Changing a nanobody against chicken glutaredoxin-1

The target was glutaredoxin-1 from Gallus gallus.

Target sequence: MVDSFVQSKLRDNKVTLFVKGSCPYCKNAIVLLKEFNFLPGCLEVVDITGMDDIQDYFQKTTGQRTVPRVFIGTKCIGGFSDLQKMEQQLPMMLRQIGALV

Starting nanobody, numbered sequentially along the chain: EVQLVESGGGVVQPGRSLRLSCAASGFSSIYDTEHWVRQAPGKGLEWIGNIRADGTTDYNPSLKSLVTISRDDSTNTLYLQMNSLRAEDTAIYYCAKDVFTITGNGYYNYVTYWGKGTLVTVSS

Co-folded model of the target and the binder:
């Protein structure tokens, strides 16, 4: 089931990206996030290529079906542009949720 | 997939030293980061430190003087050297590996693999 699949990837102290192939913004989001020193298991990138039902689920639950879908903890913060806008705040946010070493 | 197997645990007297090993197999990238994490009875996970592909290490400040992480690339083996062991160091010790995988569509996947753990008991 789509909801249980998505929820299984989320955790309060974790960052999760849902991505698709040939997505330049997905690559940019990964590059931005991998520069942080995450605790093991606290950053995950999930490729949803070919999973239109998951994109439909994101349309309903987050307001957009586009990738990347970026979750800090269990909260969707949007796509790459949203992540980039908060870049200076990310070190503190990620430390506060317990995702960084 | 990546498989990690820790070894070297057992019962050891306080004040002694112990070296743990973590053998890795399966797909791997030279850009991976490897970690040691422990869990004492009834406690949460405590991060010990990591080693990056370029050999750079970071340590939990509370453990920095007691531990050393190293890697033998020729055998794909991660090591944790622990010195001056105390009863509070009794825990299950896990290795973990953050792996970048390039999908058939050209995107990076970032997945963390965990070992089964090896028990270290510090007891007189």
């Amino acid at each position: 089931m789509v909801d249980s699949f998505v929820q299984s990837k989320l955790r309060d102290n974790k960052v999760t990206l849902f991505v698709k192939g040939s997505c330049p913004y997905c690559k940019n989001a990964i590059v931005l996030l991998k520069e942080f020193n995450f605790l093991p298991g606290c950053l995950e990138v999930v490729d949803i290529t070919g999973m239109d039902d998951i994109q439909d689920y994101f349309q309903k639950t987050t307001g957009q079906r586009t990738v990347p879908r970026v979750f800090i903890g269990t909260k969707c913060i949007g796509g790459f542009s949203d992540l980039q806008k908060m870049e200076q705040q990310l070190p503190m946010m990620l430390r506060q949720i317990g995702a960084l070493v | 997939e990546v498989q990690l197997v820790e070894s070297g645990g057992g019962v050891v007297q306080p004040g002694r030293s112990l070296r743990l090993s973590c053998a890795a197999s399966g797909f791997s990238s030279i850009y991976d980061t490897e970690h040691w994490v422990r869990q004492a009875p009834g406690k949460g996970l405590e991060w010990i430190g990591n080693i990056r592909a370029d050999g750079t290490t970071d340590y939990n400040p509370s453990l920095k003087s007691l531990v050393t992480i190293s890697r033998d690339d020729s055998t794909n083996t991660l090591y944790l050297q622990m010195n001056s062991l105390r009863a509070e160091d009794t825990a299950i010790y896990y290795c973990a590996k953050d792996v970048f995988t390039i999908t058939g569509n050209g995107y990076y996947n970032y997945v963390t693999y965990w070992g089964k753990g090896t028990l270290v008991t510090v007891s007189s």

Every structure and every effect on binding described here was computed, and none was measured.

The first round tried Y108L+Y110N+T112D in the binder's CDR3, a set predicted to be strongly affinity-reducing. Y108 had rested against target I30, Y110 against target L43 and V45, and T112 against target P40 and G41, with a hydrogen bond to the G41 backbone. The variant could not be placed reliably on the target. Polar groups may have suited these largely nonpolar partners poorly, but no single change could be blamed.

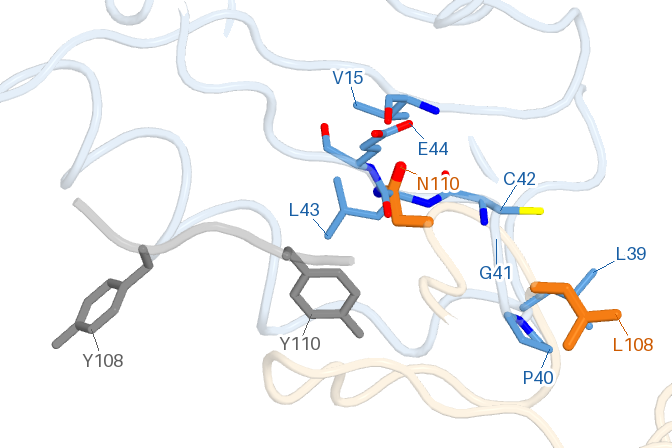
Y110N and Y108L, overlaid on the earlier pose near target P40, G41 and L43, with old side chains gray, new ones orange and target residues blue. Dashes in these pictures mark polar contacts in a single prediction; the description keeps to bonds found in a majority of the models.

With A96L introduced at the base of CDR3, predicted affinity fell. The alanine methyl group had lain against target P40, whereas the leucine variant had no dependable binding mode. There was probably too little room beside the proline for a larger group.

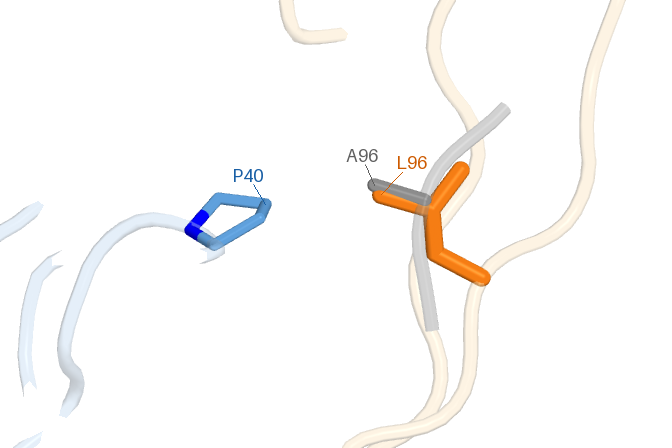
A96L beside target P40.

Relative to the reference, still the starting design, H35L in CDR1 made the modelled interaction much weaker. The histidine had also touched target P40, and no convincing complex formed without it. Flat rings often pack well against proline, an arrangement that branched leucine may have been unable to reproduce.

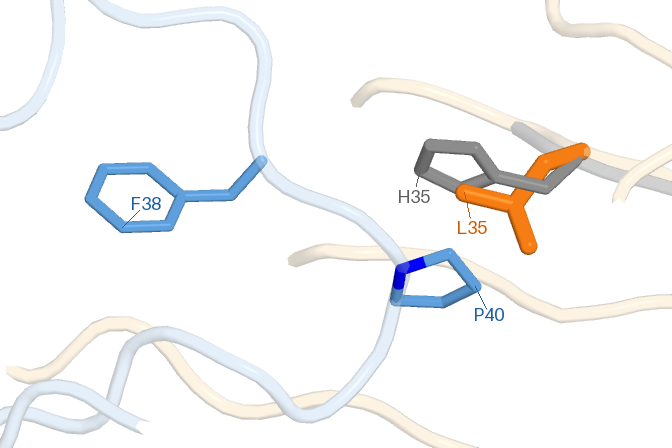
H35L, overlaid on the earlier pose near target F38 and P40.

The fourth round, D98P+Y108N+Y110F in CDR3, was computed to be strongly affinity-reducing. D98 had only grazed target P40 and G41, while the two tyrosines had covered target I30, L43 and V45. The variant's position was uncertain. Proline could have distorted the loop, and asparagine offered less nonpolar surface, but neither effect could be separated from the loss of the Y110 hydroxyl.

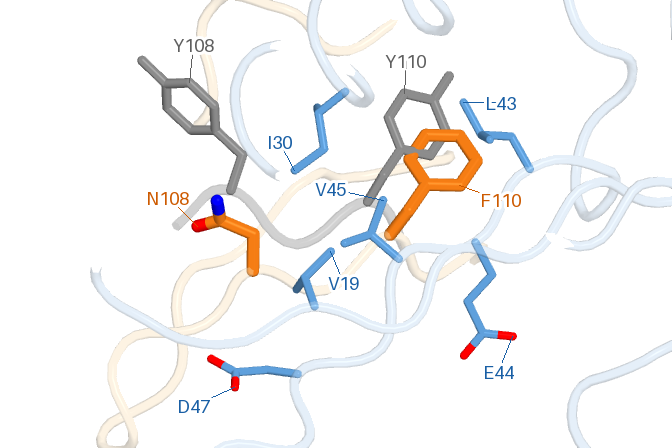
Y110F and Y108N, overlaid on the earlier pose near target I30, L43 and V45.

With Y108W introduced, expected affinity held steady, and the change was not kept. Tryptophan preserved the contact with target I30 and also reached K27 in the same helix. Extra aromatic surface there apparently brought no net benefit.

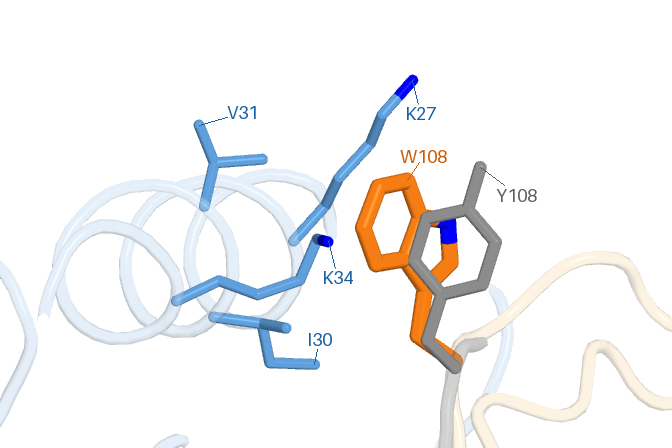
Y108W beside target K27, I30, V31 and K34.

Relative to the reference, T112S made the predicted interaction neither stronger nor weaker, so threonine stayed. Serine gave up the packing against target P40 and G41 but kept the hydrogen bond to the G41 backbone. Elsewhere, binder Y108 gained contact with target G21 and a main-chain hydrogen bond with target D47. The threonine methyl group seemed dispensable, or its loss was offset.

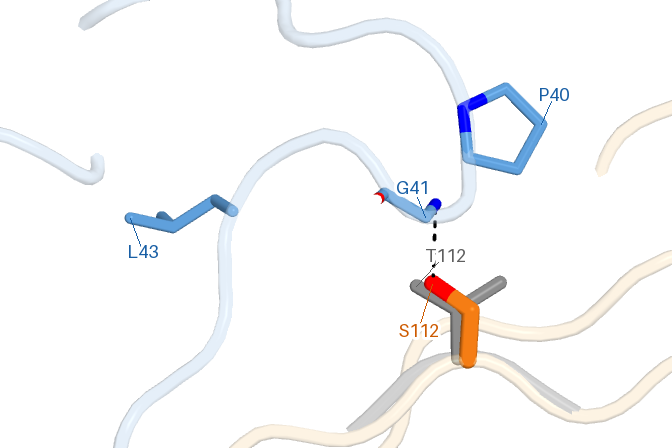
T112S beside target P40, G41 and L43.

D98F, in the seventh round, was predicted to be strongly affinity-reducing. The aspartate had scarcely touched target P40 and G41, yet the phenylalanine variant found no reliable placement. Such faint contacts did not explain the loss; aspartate may have helped shape CDR3, or the ring may have been too bulky.

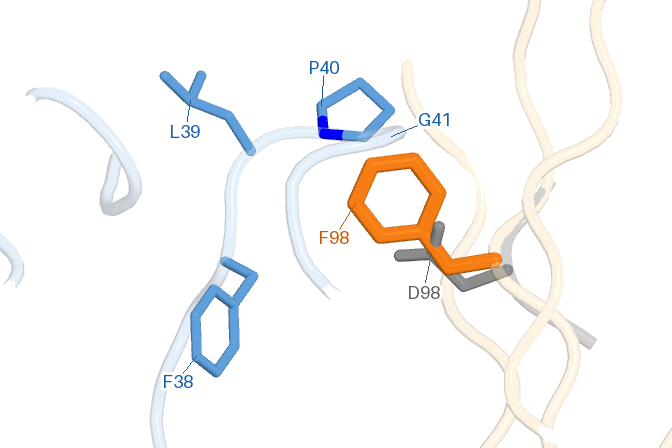
D98F, overlaid on the earlier pose near target F38, L39, P40 and G41.

With R52E+F100Y+T112M introduced, computed affinity fell steeply. In the reference, R52 of CDR2 brushed target N37, F100 of CDR3 leaned on target K34, and T112 met target P40 and G41. No trustworthy complex emerged for the variant, and the charge reversal could not be disentangled from the two enlargements.

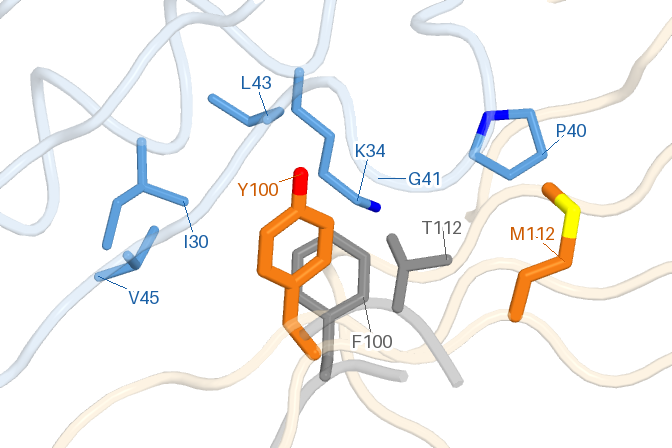
F100Y and T112M near target I30, K34, P40 and G41.

Relative to the reference, S28T+D58N+V111E made the predicted interaction stronger, and this variant became the new reference. Binder positions 28 in CDR1 and 111 in CDR3 had no persistent target contact before or after. In CDR2, the hydrogen bond from D58 to target N37 gave way to a glancing touch, while Y107 of CDR3 gained contact with target T49. These contacts did not readily explain the improvement, which could be credited only to the set.

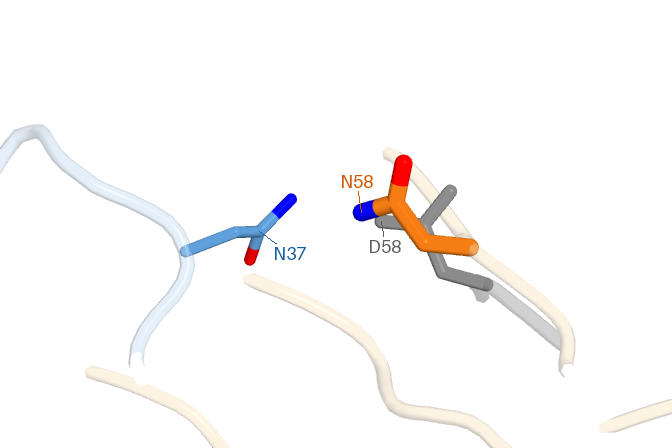
D58N beside target N37.

R52L, in the tenth round, was modelled as strongly affinity-reducing. In the new reference, R52 formed hydrogen bonds with target N37 and the backbone of target K34. A leucine side chain could donate neither, a likely reason why the variant lacked a well-defined binding mode.

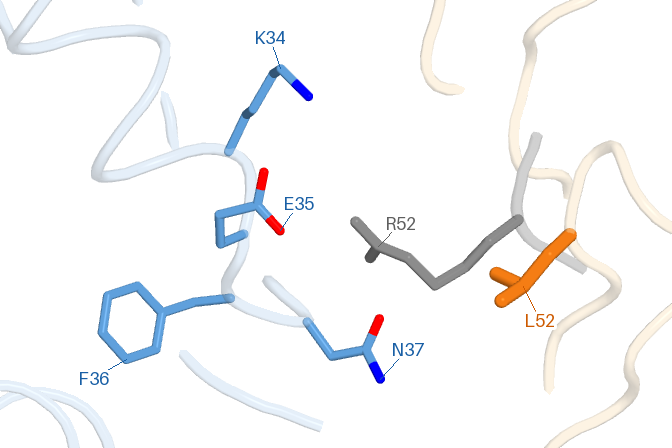
R52L beside target K34, E35, F36 and N37.

With Y108A introduced, predicted affinity rose sharply, and the change was carried forward. The tyrosine had by then been touching target V19, K27 and I30 and hydrogen bonding to the backbone of target C23; alanine retained only K27. Elsewhere, binder R52, F100 and I102 gained packing against target N37, V31 and K27, respectively. R52 lost its bond to the target K34 backbone, and binder Y107 left target D47 and T49. Since tryptophan had earlier done no better than tyrosine, a large ring here may have kept its neighbours from settling against the helix, despite making contacts of its own.

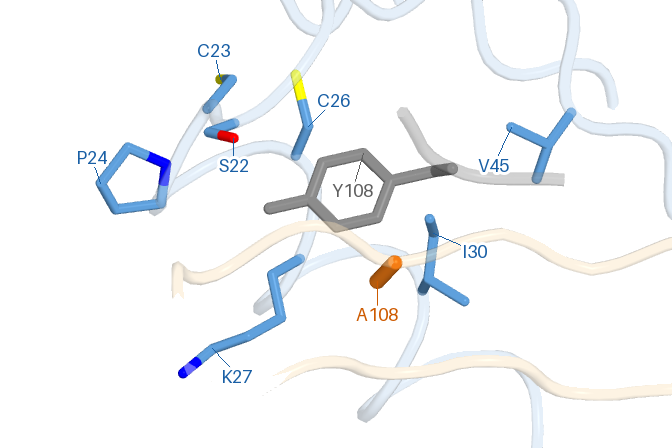
Y108A near target C23, K27 and I30.

Relative to this reference, I30R in the binder's CDR1 made the computed interaction neither stronger nor weaker, and it was not retained. Neither side chain made lasting contact with the target, consistent with a position outside the interface.

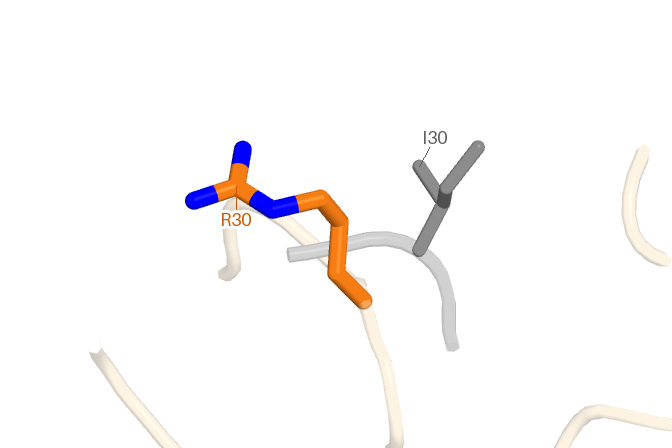
Binder change I30R, with no target residue near enough to be drawn.

The thirteenth round, I30R+A53S+A108Y, was predicted to be strongly affinity-reducing. Binder positions 30 and 53, the latter in CDR2, remained without stable target contacts. The restored tyrosine met target V19, C26, K27 and I30 and bonded to the C23 backbone, while binder R52 and G106 gained hydrogen bonds to the target backbone. However, binder W47, R52 and F100 lost their packing against target P40, N37 and V31, respectively. Given the two preceding rounds, the tyrosine was the likeliest cause, although A53S was never tested alone.

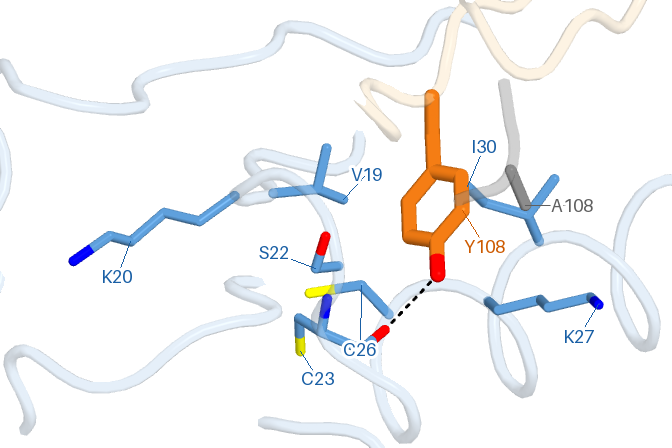
A108Y near target V19, C23, C26, K27 and I30.

With N58Y introduced in CDR2, expected affinity rose, and the variant became the reference. Like asparagine, tyrosine only skimmed target N37. Binder R52, however, gained hydrogen bonds to the backbone of target E35 and F36, and binder Y107 met target G21, while binder I102 left target K27. The benefit was plausibly indirect, through better placement of the arginine against the carbonyl groups at the end of the helix.

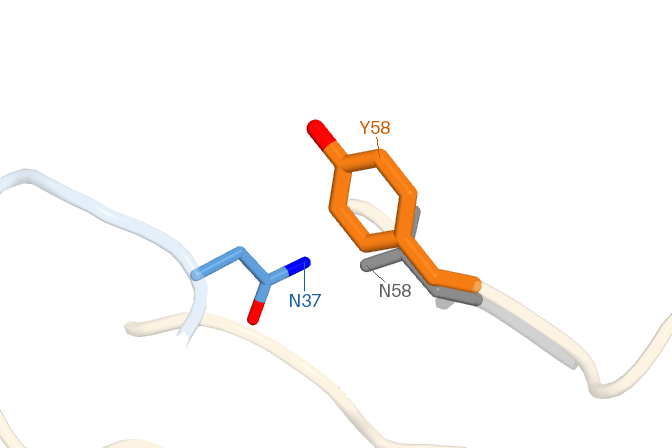
N58Y beside target N37.

Relative to the reference, Y107Q made the modelled interaction neither stronger nor weaker, and tyrosine remained. Both residues lay against target G21, suggesting that this loop contact did not require an aromatic ring.

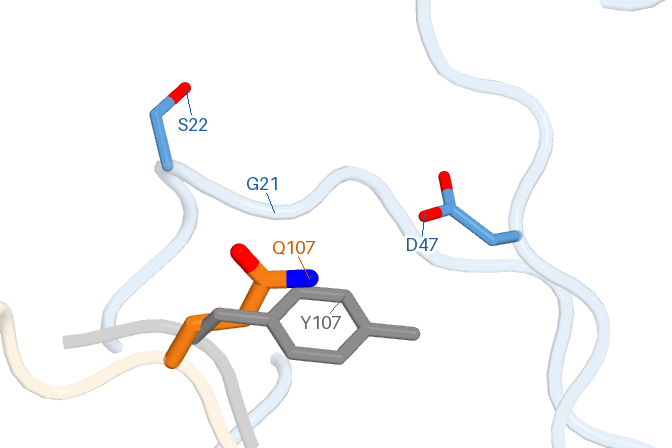
Y107Q near target G21, S22 and D47.

T112M, tried alone in the sixteenth round, was computed to be affinity-reducing. Methionine still touched target P40, and binder F100 and A108 gained contact with target L43 and I30, respectively. But binder R52 lost its hydrogen bond to target N37, F100 left target V31, and Y110 left target K34. Serine had been tolerated here, so the longer side chain may have nudged the interface out of register.

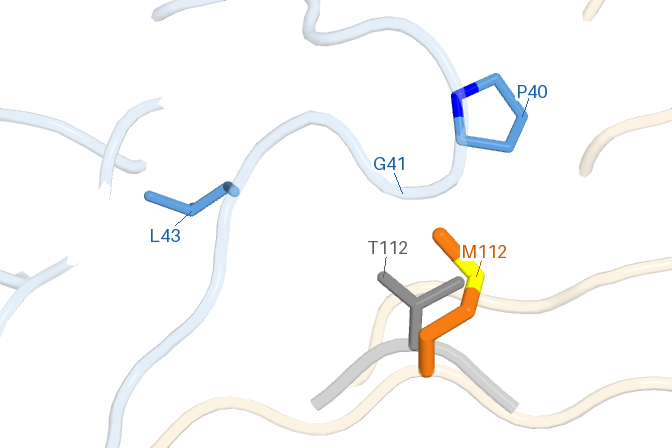
T112M beside target P40, G41 and L43.

With H35V introduced in CDR1, predicted affinity fell steeply. The histidine had rested on target P40, and the valine variant could not be positioned with any certainty. As with leucine, an aliphatic group appeared to be a poor substitute for the shape or polarity of the imidazole ring.

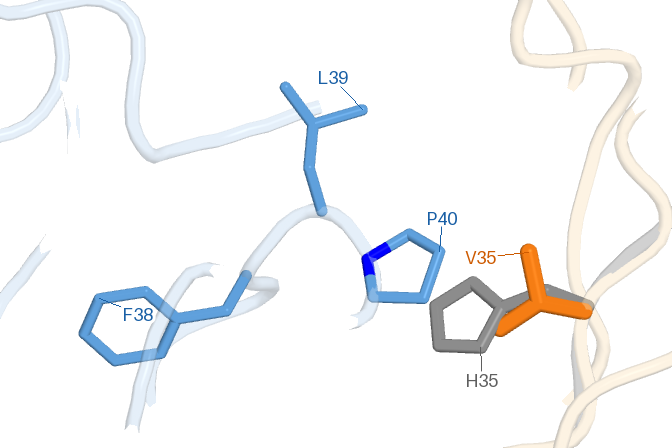
H35V, overlaid on the earlier pose near target F38, L39 and P40.

The best design overall came from the fourteenth round. It carried S28T+D58Y+Y108A+V111E relative to the starting nanobody and was predicted to bind much more strongly, through a confidently modelled interface.

Final sequence: EVQLVESGGGVVQPGRSLRLSCAASGFTSIYDTEHWVRQAPGKGLEWIGNIRADGTTYYNPSLKSLVTISRDDSTNTLYLQMNSLRAEDTAIYYCAKDVFTITGNGYANYETYWGKGTLVTVSS

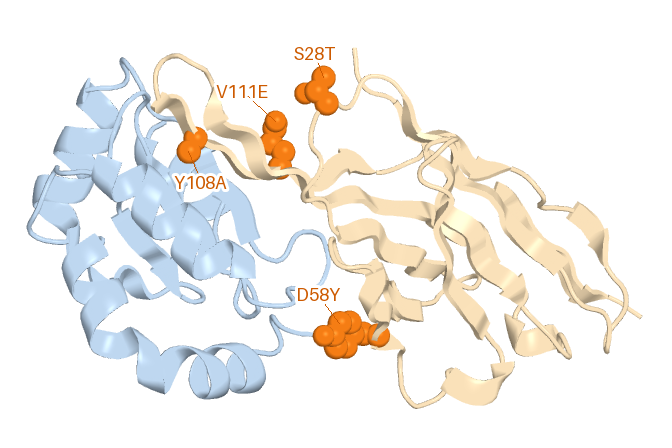
The final complex, with the target pale blue, the binder pale orange and the side chains that differ from the start shown as orange spheres.

The predictions favored a binder that enclosed target P40 with H35, the framework residues W47 and W114, and a short hydroxyl-bearing side chain at 112, with alanine preferred to leucine at 96. They favored hydrogen bonding to target N37 from binder N50 and R52, with the arginine also reaching the neighbouring backbone and with tyrosine at 58. The ring of binder F100 covered target I30, V31 and K34, and that of Y110 covered target K34, L43 and V45, although neither was changed alone. At binder position 108, facing the target helix, alanine was much preferred to tyrosine, while positions 30 and 107 tolerated the single changes tried. The predictions argued against aliphatic replacements for binder H35 or R52, phenylalanine at 98, and added bulk at 96 or 112, where the fit around the target's proline appeared to leave little room.